Target, a plasmid stabilization protein from Bacteroidota: MTDNYRIIFHPLAEIEYLDSVSWYEDNRTGLGIQFIREIEKKLNIIETNPYLYPIKKQMFREAVIDVFPYVIVYKIYKRKKSITIYSVFHTSRNPALKYRR

Starting nanobody, numbered sequentially like the target: QVQLVESGGGLVQAGGSLRLSCAASGFTLSNYLVYWYRQAPGKEREWVAAIGPSGSLTEYADSVKGRFTISRDNAKNTVYLQMNSLKPEDTAVYYCYVRRGEKYWGQGTQVTVSA

The two are predicted to dock like this:
């Protein structure tokens, strides 16, 4: 049986996520909705299979979003049974910003 | 017992206003993003608005931007959706949603906007 992990957003990841939703919705009505759906889909996969996606740096793992140029950067906290989302990161940004938290 | 309960729905004429509430019990909302969704008959559930844990960041679907305002009162463990300038197209069951390890949906509150 898979463990139940709680997903928690780092405050900066929350900002990144909500800003991205706004950007897409401003671009075209309904894109914000589609973006939310794709992020939630990936979060469901991470929640049920936390170790599925590879470690890239300093125990941070990256899950690529299929339809949008974004990655979810997260870390597993095994003792707490929690997963912290550190970034909802647009892939055209400076990659050094992914892990600075 | 972890629960989200929506209230404040009803029948209103086009151009009118309603204020929806989403009250949480069994857990504290202050650490979580809270979303409002709605579902009209025969349509998929669609996102309406979102609010960050502190309440300082809010986002809206383009169809409601400028007319709806999401807010939160963390001391009352409640999130609100102020709905102004209502249109018949806003007719739907409105749900609040929180991801907290598990996904929690409220039971929904019906909003009906007559022409």
């Amino acid at each position: 049986m898979t463990d139940n992990y709680r997903i928690i957003f780092h405050p900066l990841a929350e900002i990144e996520y909500l800003d991205s939703v706004s950007w897409y919705e401003d671009n075209r009505t309904g894109l914000g909705i589609q973006f939310i759906r794709e992020i939630e889909k990936k979060l469901n996969i991470i929640e049920t299979n936390p170790y599925l996606y590879p470690i890239k740096k300093q125990m941070f793992r990256e899950a690529v979003i299929d339809v949008f140029p974004y990655v979810i950067v997260y870390k597993i906290y095994k003792r707490k049974k929690s997963i912290t989302i550190y970034s909802v990161f647009h892939t055209s940004r400076n990659p050094a910003l992914k892990y600075r938290r | 017992q972890v629960q989200l309960v929506e209230s404040g729905g009803g029948l209103v004429q086009a151009g009118g206003s309603l204020r929806l509430s989403c009250a949480a019990s069994g857990f504290t909302l202050s650490n979580y993003l809270v979303y409002w969704y709605r579902q009209a008959p025969g349509k998929e559930r669609e996102w309406v608005a979102a609010i960050g844990p502190s309440g300082s960041l809010t986002e809206y679907a383009d169809s409601v931007k400028g007319r709806f305002t999401i807010s939160r009162d963390n001391a009352k463990n409640t999130v609100y959706l102020q709905m102004n300038s209502l249109k018949p197209e806003d007719t739907a069951v409105y749900y609040c949603y929180v991801r907290r390890g598990e996904k929690y949906w409220g039971q929904g509150t019906q909003v009906t906007v007559s022409a």

All structures and binding outcomes here are computed predictions, and none has been tested by experiment.

## Design 1: tyrosine at 52

What does G52Y do in the binder's CDR2?

Result: Predicted affinity falls. The parent's Gly52 only grazes target Leu18, and with tyrosine there is no reliable model of the complex. The ring may be too large for the space.

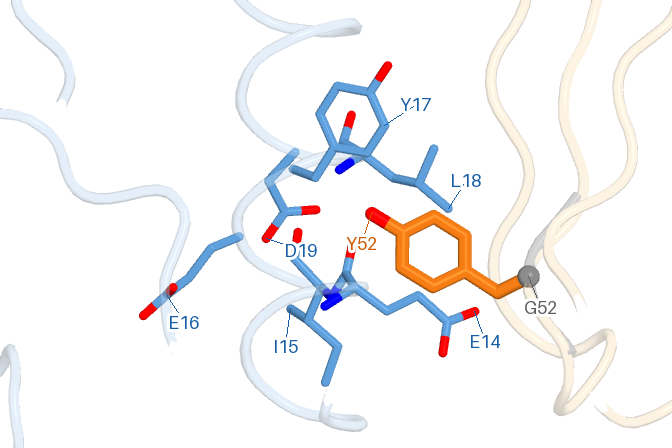
G52Y overlaid on the parent's pose, with the old side chain gray, the new one orange and target residues Glu14 through Asp19 blue. The close-ups each come from a single predicted structure, whose polar contacts are dashed; the text counts only contacts that most of the models share.

## Design 2: arginine at 52

How does G52R fare at the same position?

Result: It too ranks worse than the parent and yields no trustworthy pose. A long, charged side chain may fit poorly beside the target's hydrophobic Leu18.

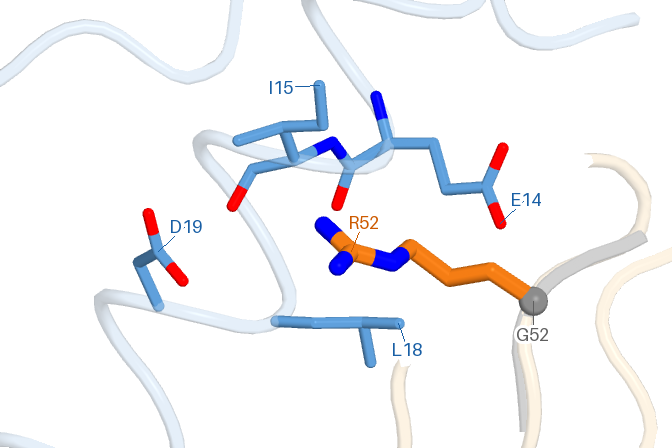
G52R overlaid on the parent's pose, with target Glu14, Ile15, Leu18 and Asp19.

## Design 3: lysine at 99

Can lysine stand in for arginine in CDR3, through R99K?

Result: The calculation disfavors it. Binder Arg99 forms salt bridges with target Glu40 and Glu47, hydrogen-bonds to Asn44 and rests against Ile7 and Leu43. Lysine keeps the charge but gives no dependable pose, suggesting that arginine's broad guanidinium group is needed to span these partners.

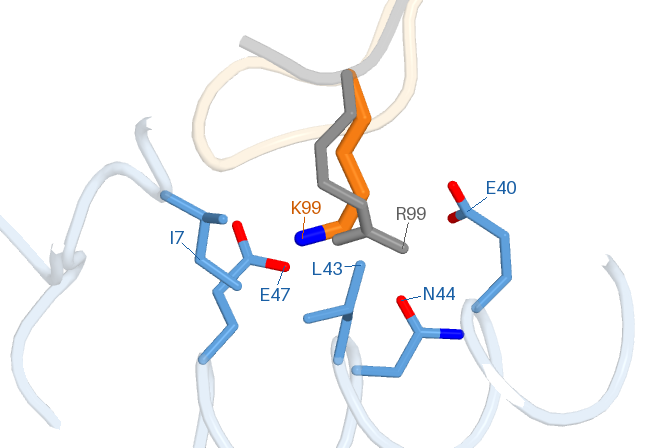
R99K overlaid on the parent's pose, with target Glu40, Asn44 and Glu47.

## Design 4: histidine at 101

What follows from G101H, further along CDR3?

Result: The design is predicted to bind more weakly. Binder Gly101 skims target Tyr5, Arg6, Ile7 and Glu47, whereas the histidine variant cannot be placed with confidence. The loop may need glycine's small size or flexibility.

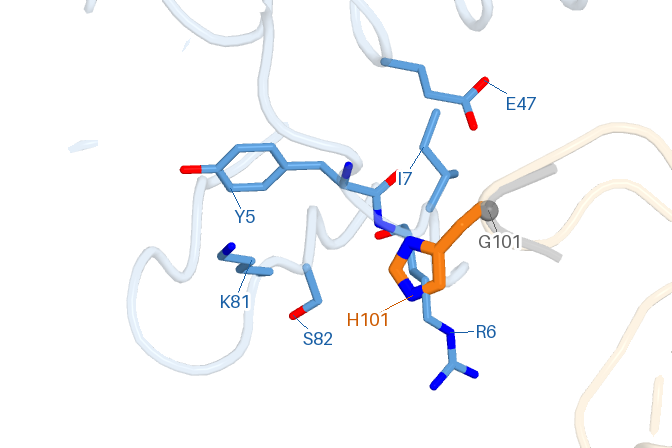
G101H overlaid on the parent's pose, with target Tyr5, Arg6, Ile7 and Glu47.

## Design 5: positions 32 and 101

What happens when Y32L/G101Y alters CDR1 and CDR3 together?

Result: The pair ranks worse. In the parent, Tyr32 and Gly101 both brush target Arg6. The variant has no reliable pose, and either swap could be responsible.

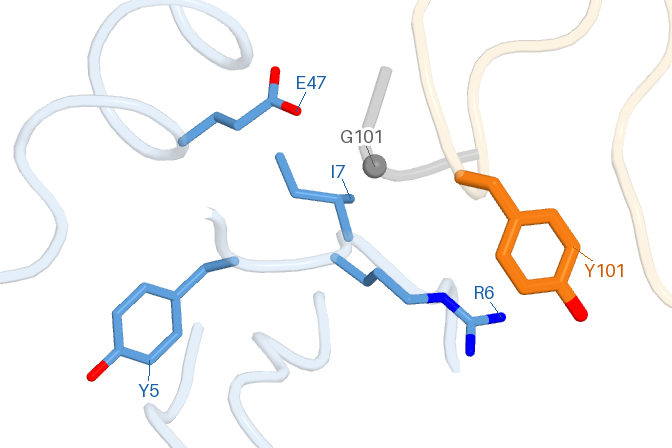
G101Y overlaid on the parent's pose, with target Tyr5, Arg6, Ile7 and Glu47.

## Design 6: glutamate at 33

How does L33E in CDR1 compare with the parent?

Result: Predicted affinity drops. Binder Leu33 nestles among target Phe9, Glu14, Tyr17 and Leu18, while the glutamate variant finds no convincing pose. A negative charge is probably costly in this largely hydrophobic patch, especially beside the target's Glu14.

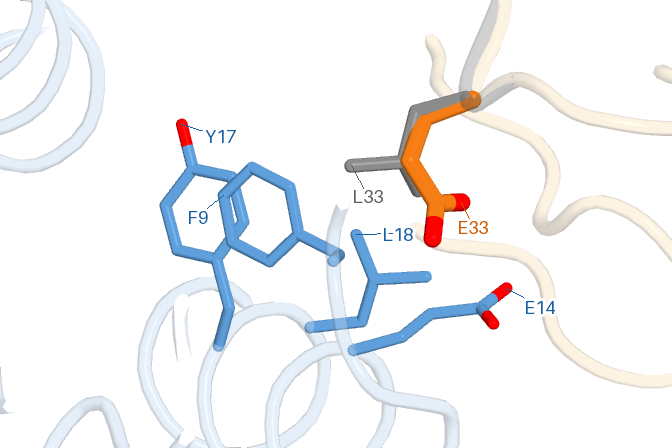
L33E overlaid on the parent's pose, with target Phe9, Glu14, Tyr17 and Leu18.

## Design 7: alanine at 100

What is the effect of R100A in CDR3?

Result: Predicted affinity rises, and this design becomes the parent. Binder Arg100 only grazes target Arg6, and alanine makes no lasting contact. Elsewhere, binder Tyr32 settles against target Arg6, binder Leu57 reaches target Glu14, and binder Arg99 hydrogen-bonds to the backbone of target Glu40. Removing a positive charge near another may ease the approach.

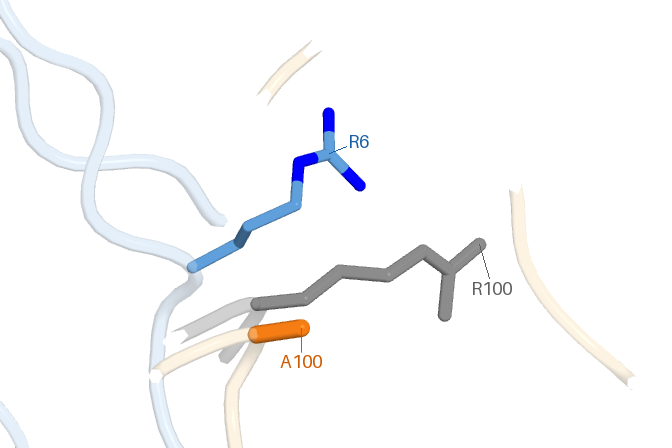
R100A with target Arg6.

## Design 8: tyrosine at 99

Where does R99Y leave the design?

Result: It is predicted to bind far worse. No credible pose remains to replace binder Arg99's network with target Glu40, Asn44 and Glu47. A rigid, neutral ring cannot form salt bridges, which probably contributes.

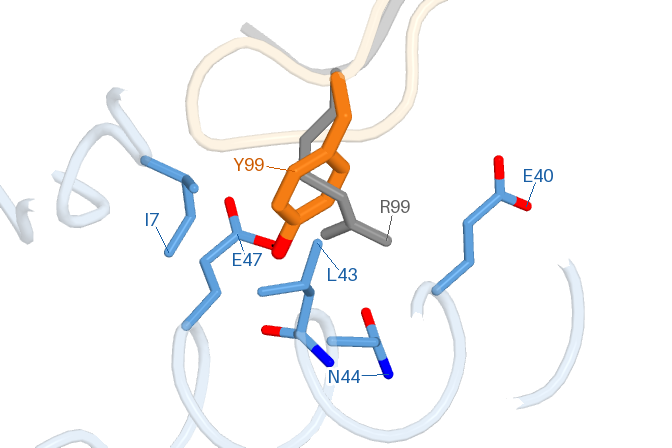
R99Y with target Ile7, Glu40, Leu43, Asn44 and Glu47.

## Design 9: threonine at 32

What does Y32T change in CDR1?

Result: The swap is disfavored by the calculation. Binder Tyr32 lies against target Arg6, but threonine, probably too short, makes no persistent contact. A backbone hydrogen bond between binder Asp62 and target Glu25 also disappears.

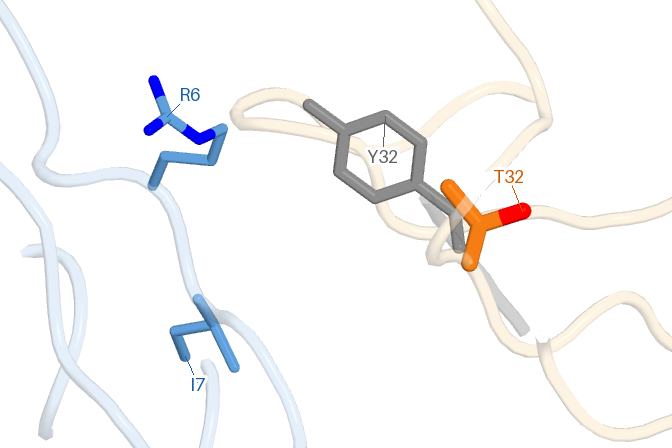
Y32T with target Arg6 and Ile7.

## Design 10: aspartate at 54

Does S54D in CDR2 make a difference?

Result: The ranking is essentially unchanged, and the parent stays. Neither serine nor aspartate holds a contact with the target. Binder Tyr32, Tyr35 and Leu57 lose contacts elsewhere, with no evident cost.

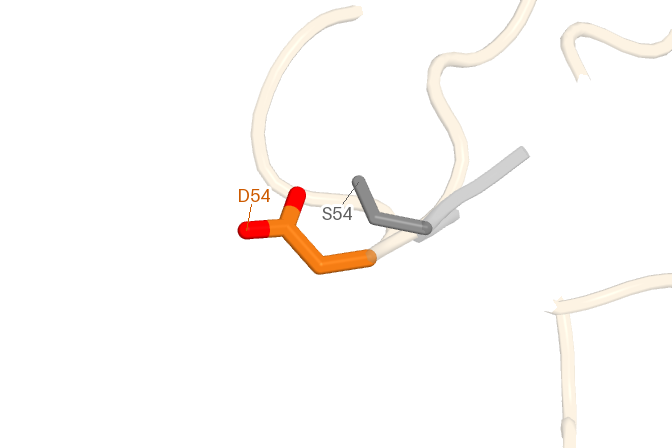
S54D, with no target residue close enough to draw.

## Design 11: phenylalanine at 57

How does the target receive L57F in CDR2?

Result: This design is predicted to bind more weakly. Binder Leu57 touches target Glu14, Ile15 and Leu18, whereas phenylalanine keeps only Ile15. Other contacts shift both ways: binder Lys103 gains a salt bridge to target Glu47, while binder Leu33 leaves target Phe9. A branched side chain seems to follow this helix better than a flat ring.

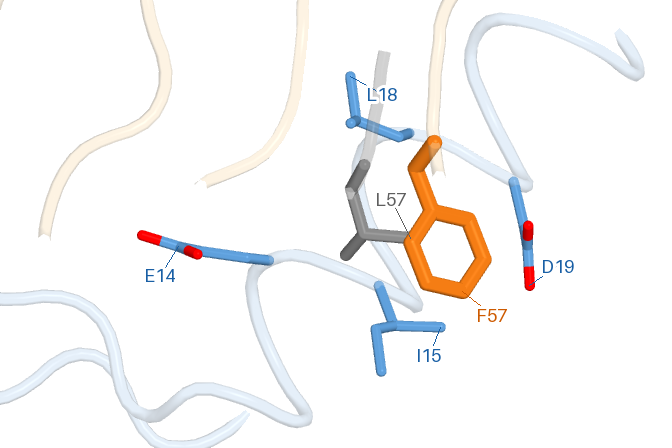
L57F with target Glu14, Ile15, Leu18 and Asp19.

## Design 12: valine at 52

What comes of G52V in CDR2?

Result: It ranks far better and is the new parent. Where glycine only skims target Glu14 and Leu18, valine sits against both, and binder Ala50 now meets Leu18 too. The gain comes despite losses such as binder Tyr35's hydrogen bond to target Glu40. Valine appears to fill a gap too small for tyrosine or arginine.

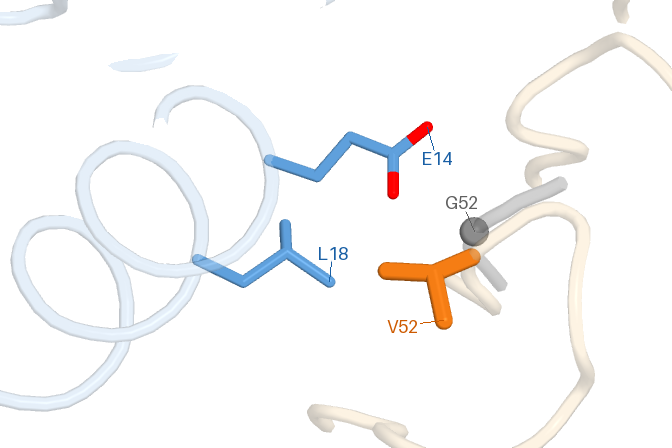
G52V with target Glu14 and Leu18.

## Design 13: positions 53 and 101

How do the CDR2 and CDR3 swaps P53L/G101Y fare together?

Result: Predicted affinity falls sharply. Binder Leu53 keeps proline's contact with target Glu14 and adds a backbone hydrogen bond, while binder Tyr101 leans on target Arg6, which glycine only brushes. However, binder Leu33 loses target Phe9, and binder Asp62 nears the like-charged target Glu25. These shifts do not readily explain so large a fall, and neither swap can be singled out.

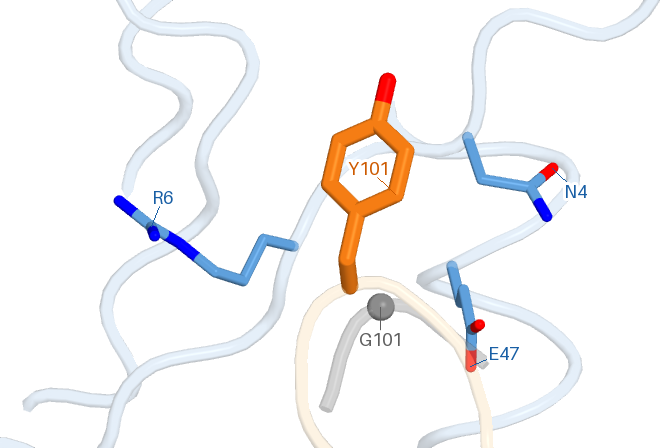
G101Y with target Asn4, Arg6 and Glu47.

## Design 14: positions 50 and 59

What does A50T/E59I do in CDR2?

Result: The pair is predicted to bind more tightly and is carried forward. Binder Thr50 touches target Leu18, as alanine does. Binder Ile59 gives up glutamate's hydrogen bond to target Ser22, but covers Leu18, Val21 and Ser22 and removes a negative charge near Asp19. Elsewhere, binder Tyr35 gains target Ile36, while binder Val52 loses target Leu18. Less repulsion and more hydrophobic contact are plausible reasons, though neither swap is tested alone.

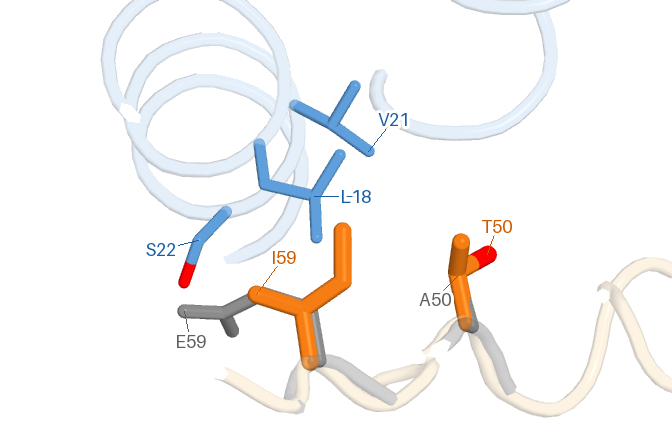
A50T/E59I with target Leu18, Val21 and Ser22.

## Design 15: histidine at 99

How does R99H compare with the parent?

Result: It ranks worse. Binder His99 still touches target Leu43 and hydrogen-bonds to Glu40 and Glu47, but arginine's salt bridges and its hydrogen bond to Asn44 are gone. Binder Lys103 also loses its bond to target Asn44. Shorter and mostly uncharged, histidine seems only a partial substitute.

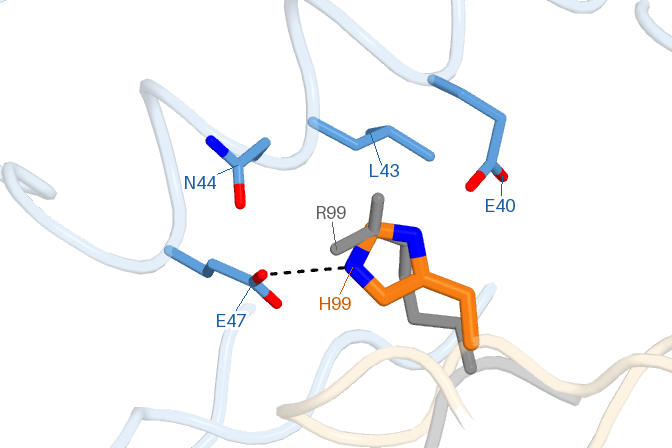
R99H with target Glu40, Leu43, Asn44 and Glu47.

## Design 16: leucine at 53

What does P53L do on its own?

Result: The calculation disfavors it. Leucine rests on target Glu14 just as proline does, and binder Leu33 even gains target Leu18, so the contacts do not explain the outcome. Proline's rigidity may help shape CDR2.

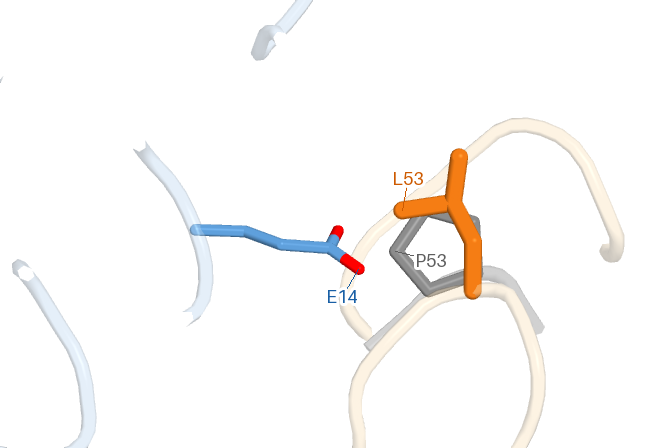
P53L with target Glu14.

## Design 17: aspartate at 99

What follows when R99D reverses the charge in CDR3?

Result: Predicted affinity falls steeply, and the complex cannot be modelled reliably. Binder Arg99 pairs with target Glu40 and Glu47, which would probably repel an aspartate in its place.

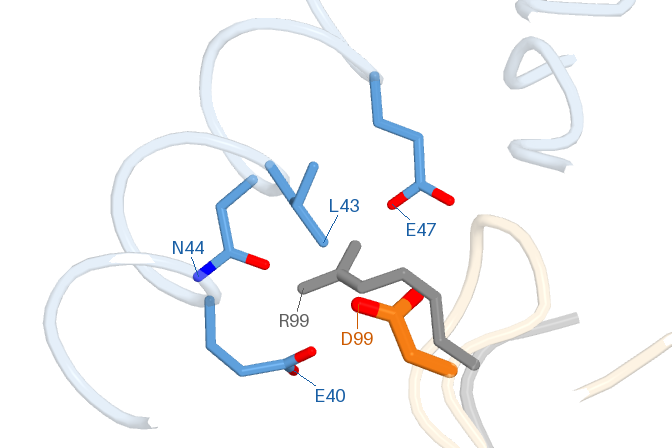
R99D overlaid on the parent's pose, with target Glu40, Leu43, Asn44 and Glu47.

## Design 18: positions 52 and 97

What is the outcome of V52N/Y97A, in CDR2 and CDR3?

Result: The design is predicted to bind worse, so the parent stands. Binder Asn52 trades valine's packing against target Glu14 for a hydrogen bond. Binder Ala97 loses both tyrosine's hydrogen bond and its packing with target Glu40. Either swap, or both, could account for the decline.

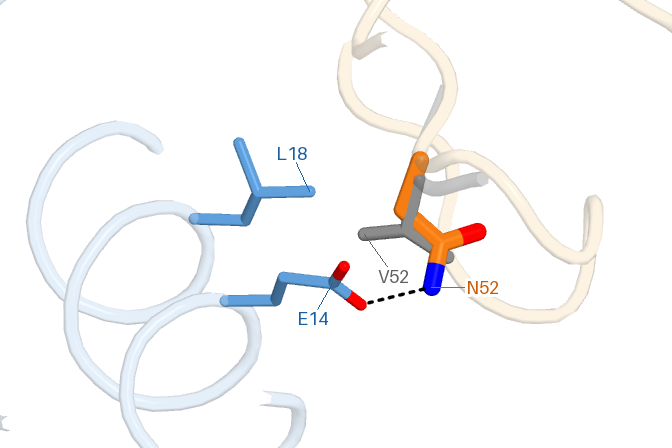
V52N with target Glu14 and Leu18.

## What the predictions favor

Design 14 is the best overall. It carries A50T/G52V/E59I/R100A, ranks far better than the start and has a confidently modelled interface.

Its sequence: QVQLVESGGGLVQAGGSLRLSCAASGFTLSNYLVYWYRQAPGKEREWVATIVPSGSLTIYADSVKGRFTISRDNAKNTVYLQMNSLKPEDTAVYYCYVRAGEKYWGQGTQVTVSA

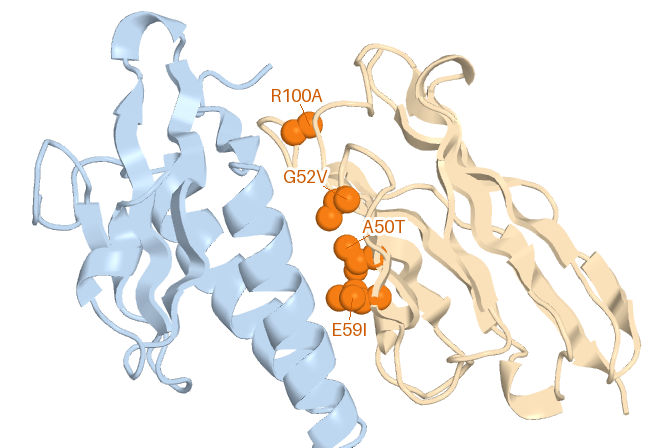
The final complex, with the target pale blue, the binder pale orange and side chains that differ from the start as orange spheres.

Along the target helix from Glu14 to Ser22, the predictions favor compact, uncharged binder side chains: Leu33, Val52, Pro53, Leu57 and the Thr50/Ile59 pair. At target Glu40, Asn44 and Glu47, they favor binder Arg99 over every replacement tried, with Tyr97 alongside bonding to Glu40. Near target Arg6, they prefer the binder's aromatic Tyr32, a small neutral residue at 100 and glycine at 101.

The binder's framework contributes too, although no swap tests it. Its Trp47 covers target Val21, Ile33 and Ile36, its Asp62 hydrogen-bonds to target Glu25 and Thr29, and its Glu44 and Lys65 pair with target Arg37 and Asp26, respectively.

The calculations argue against bulky side chains at binder position 52, rings at 57 or 101, and above all a negative charge at 99. They also disfavor glutamate at 33, where the target presents a mostly hydrophobic surface.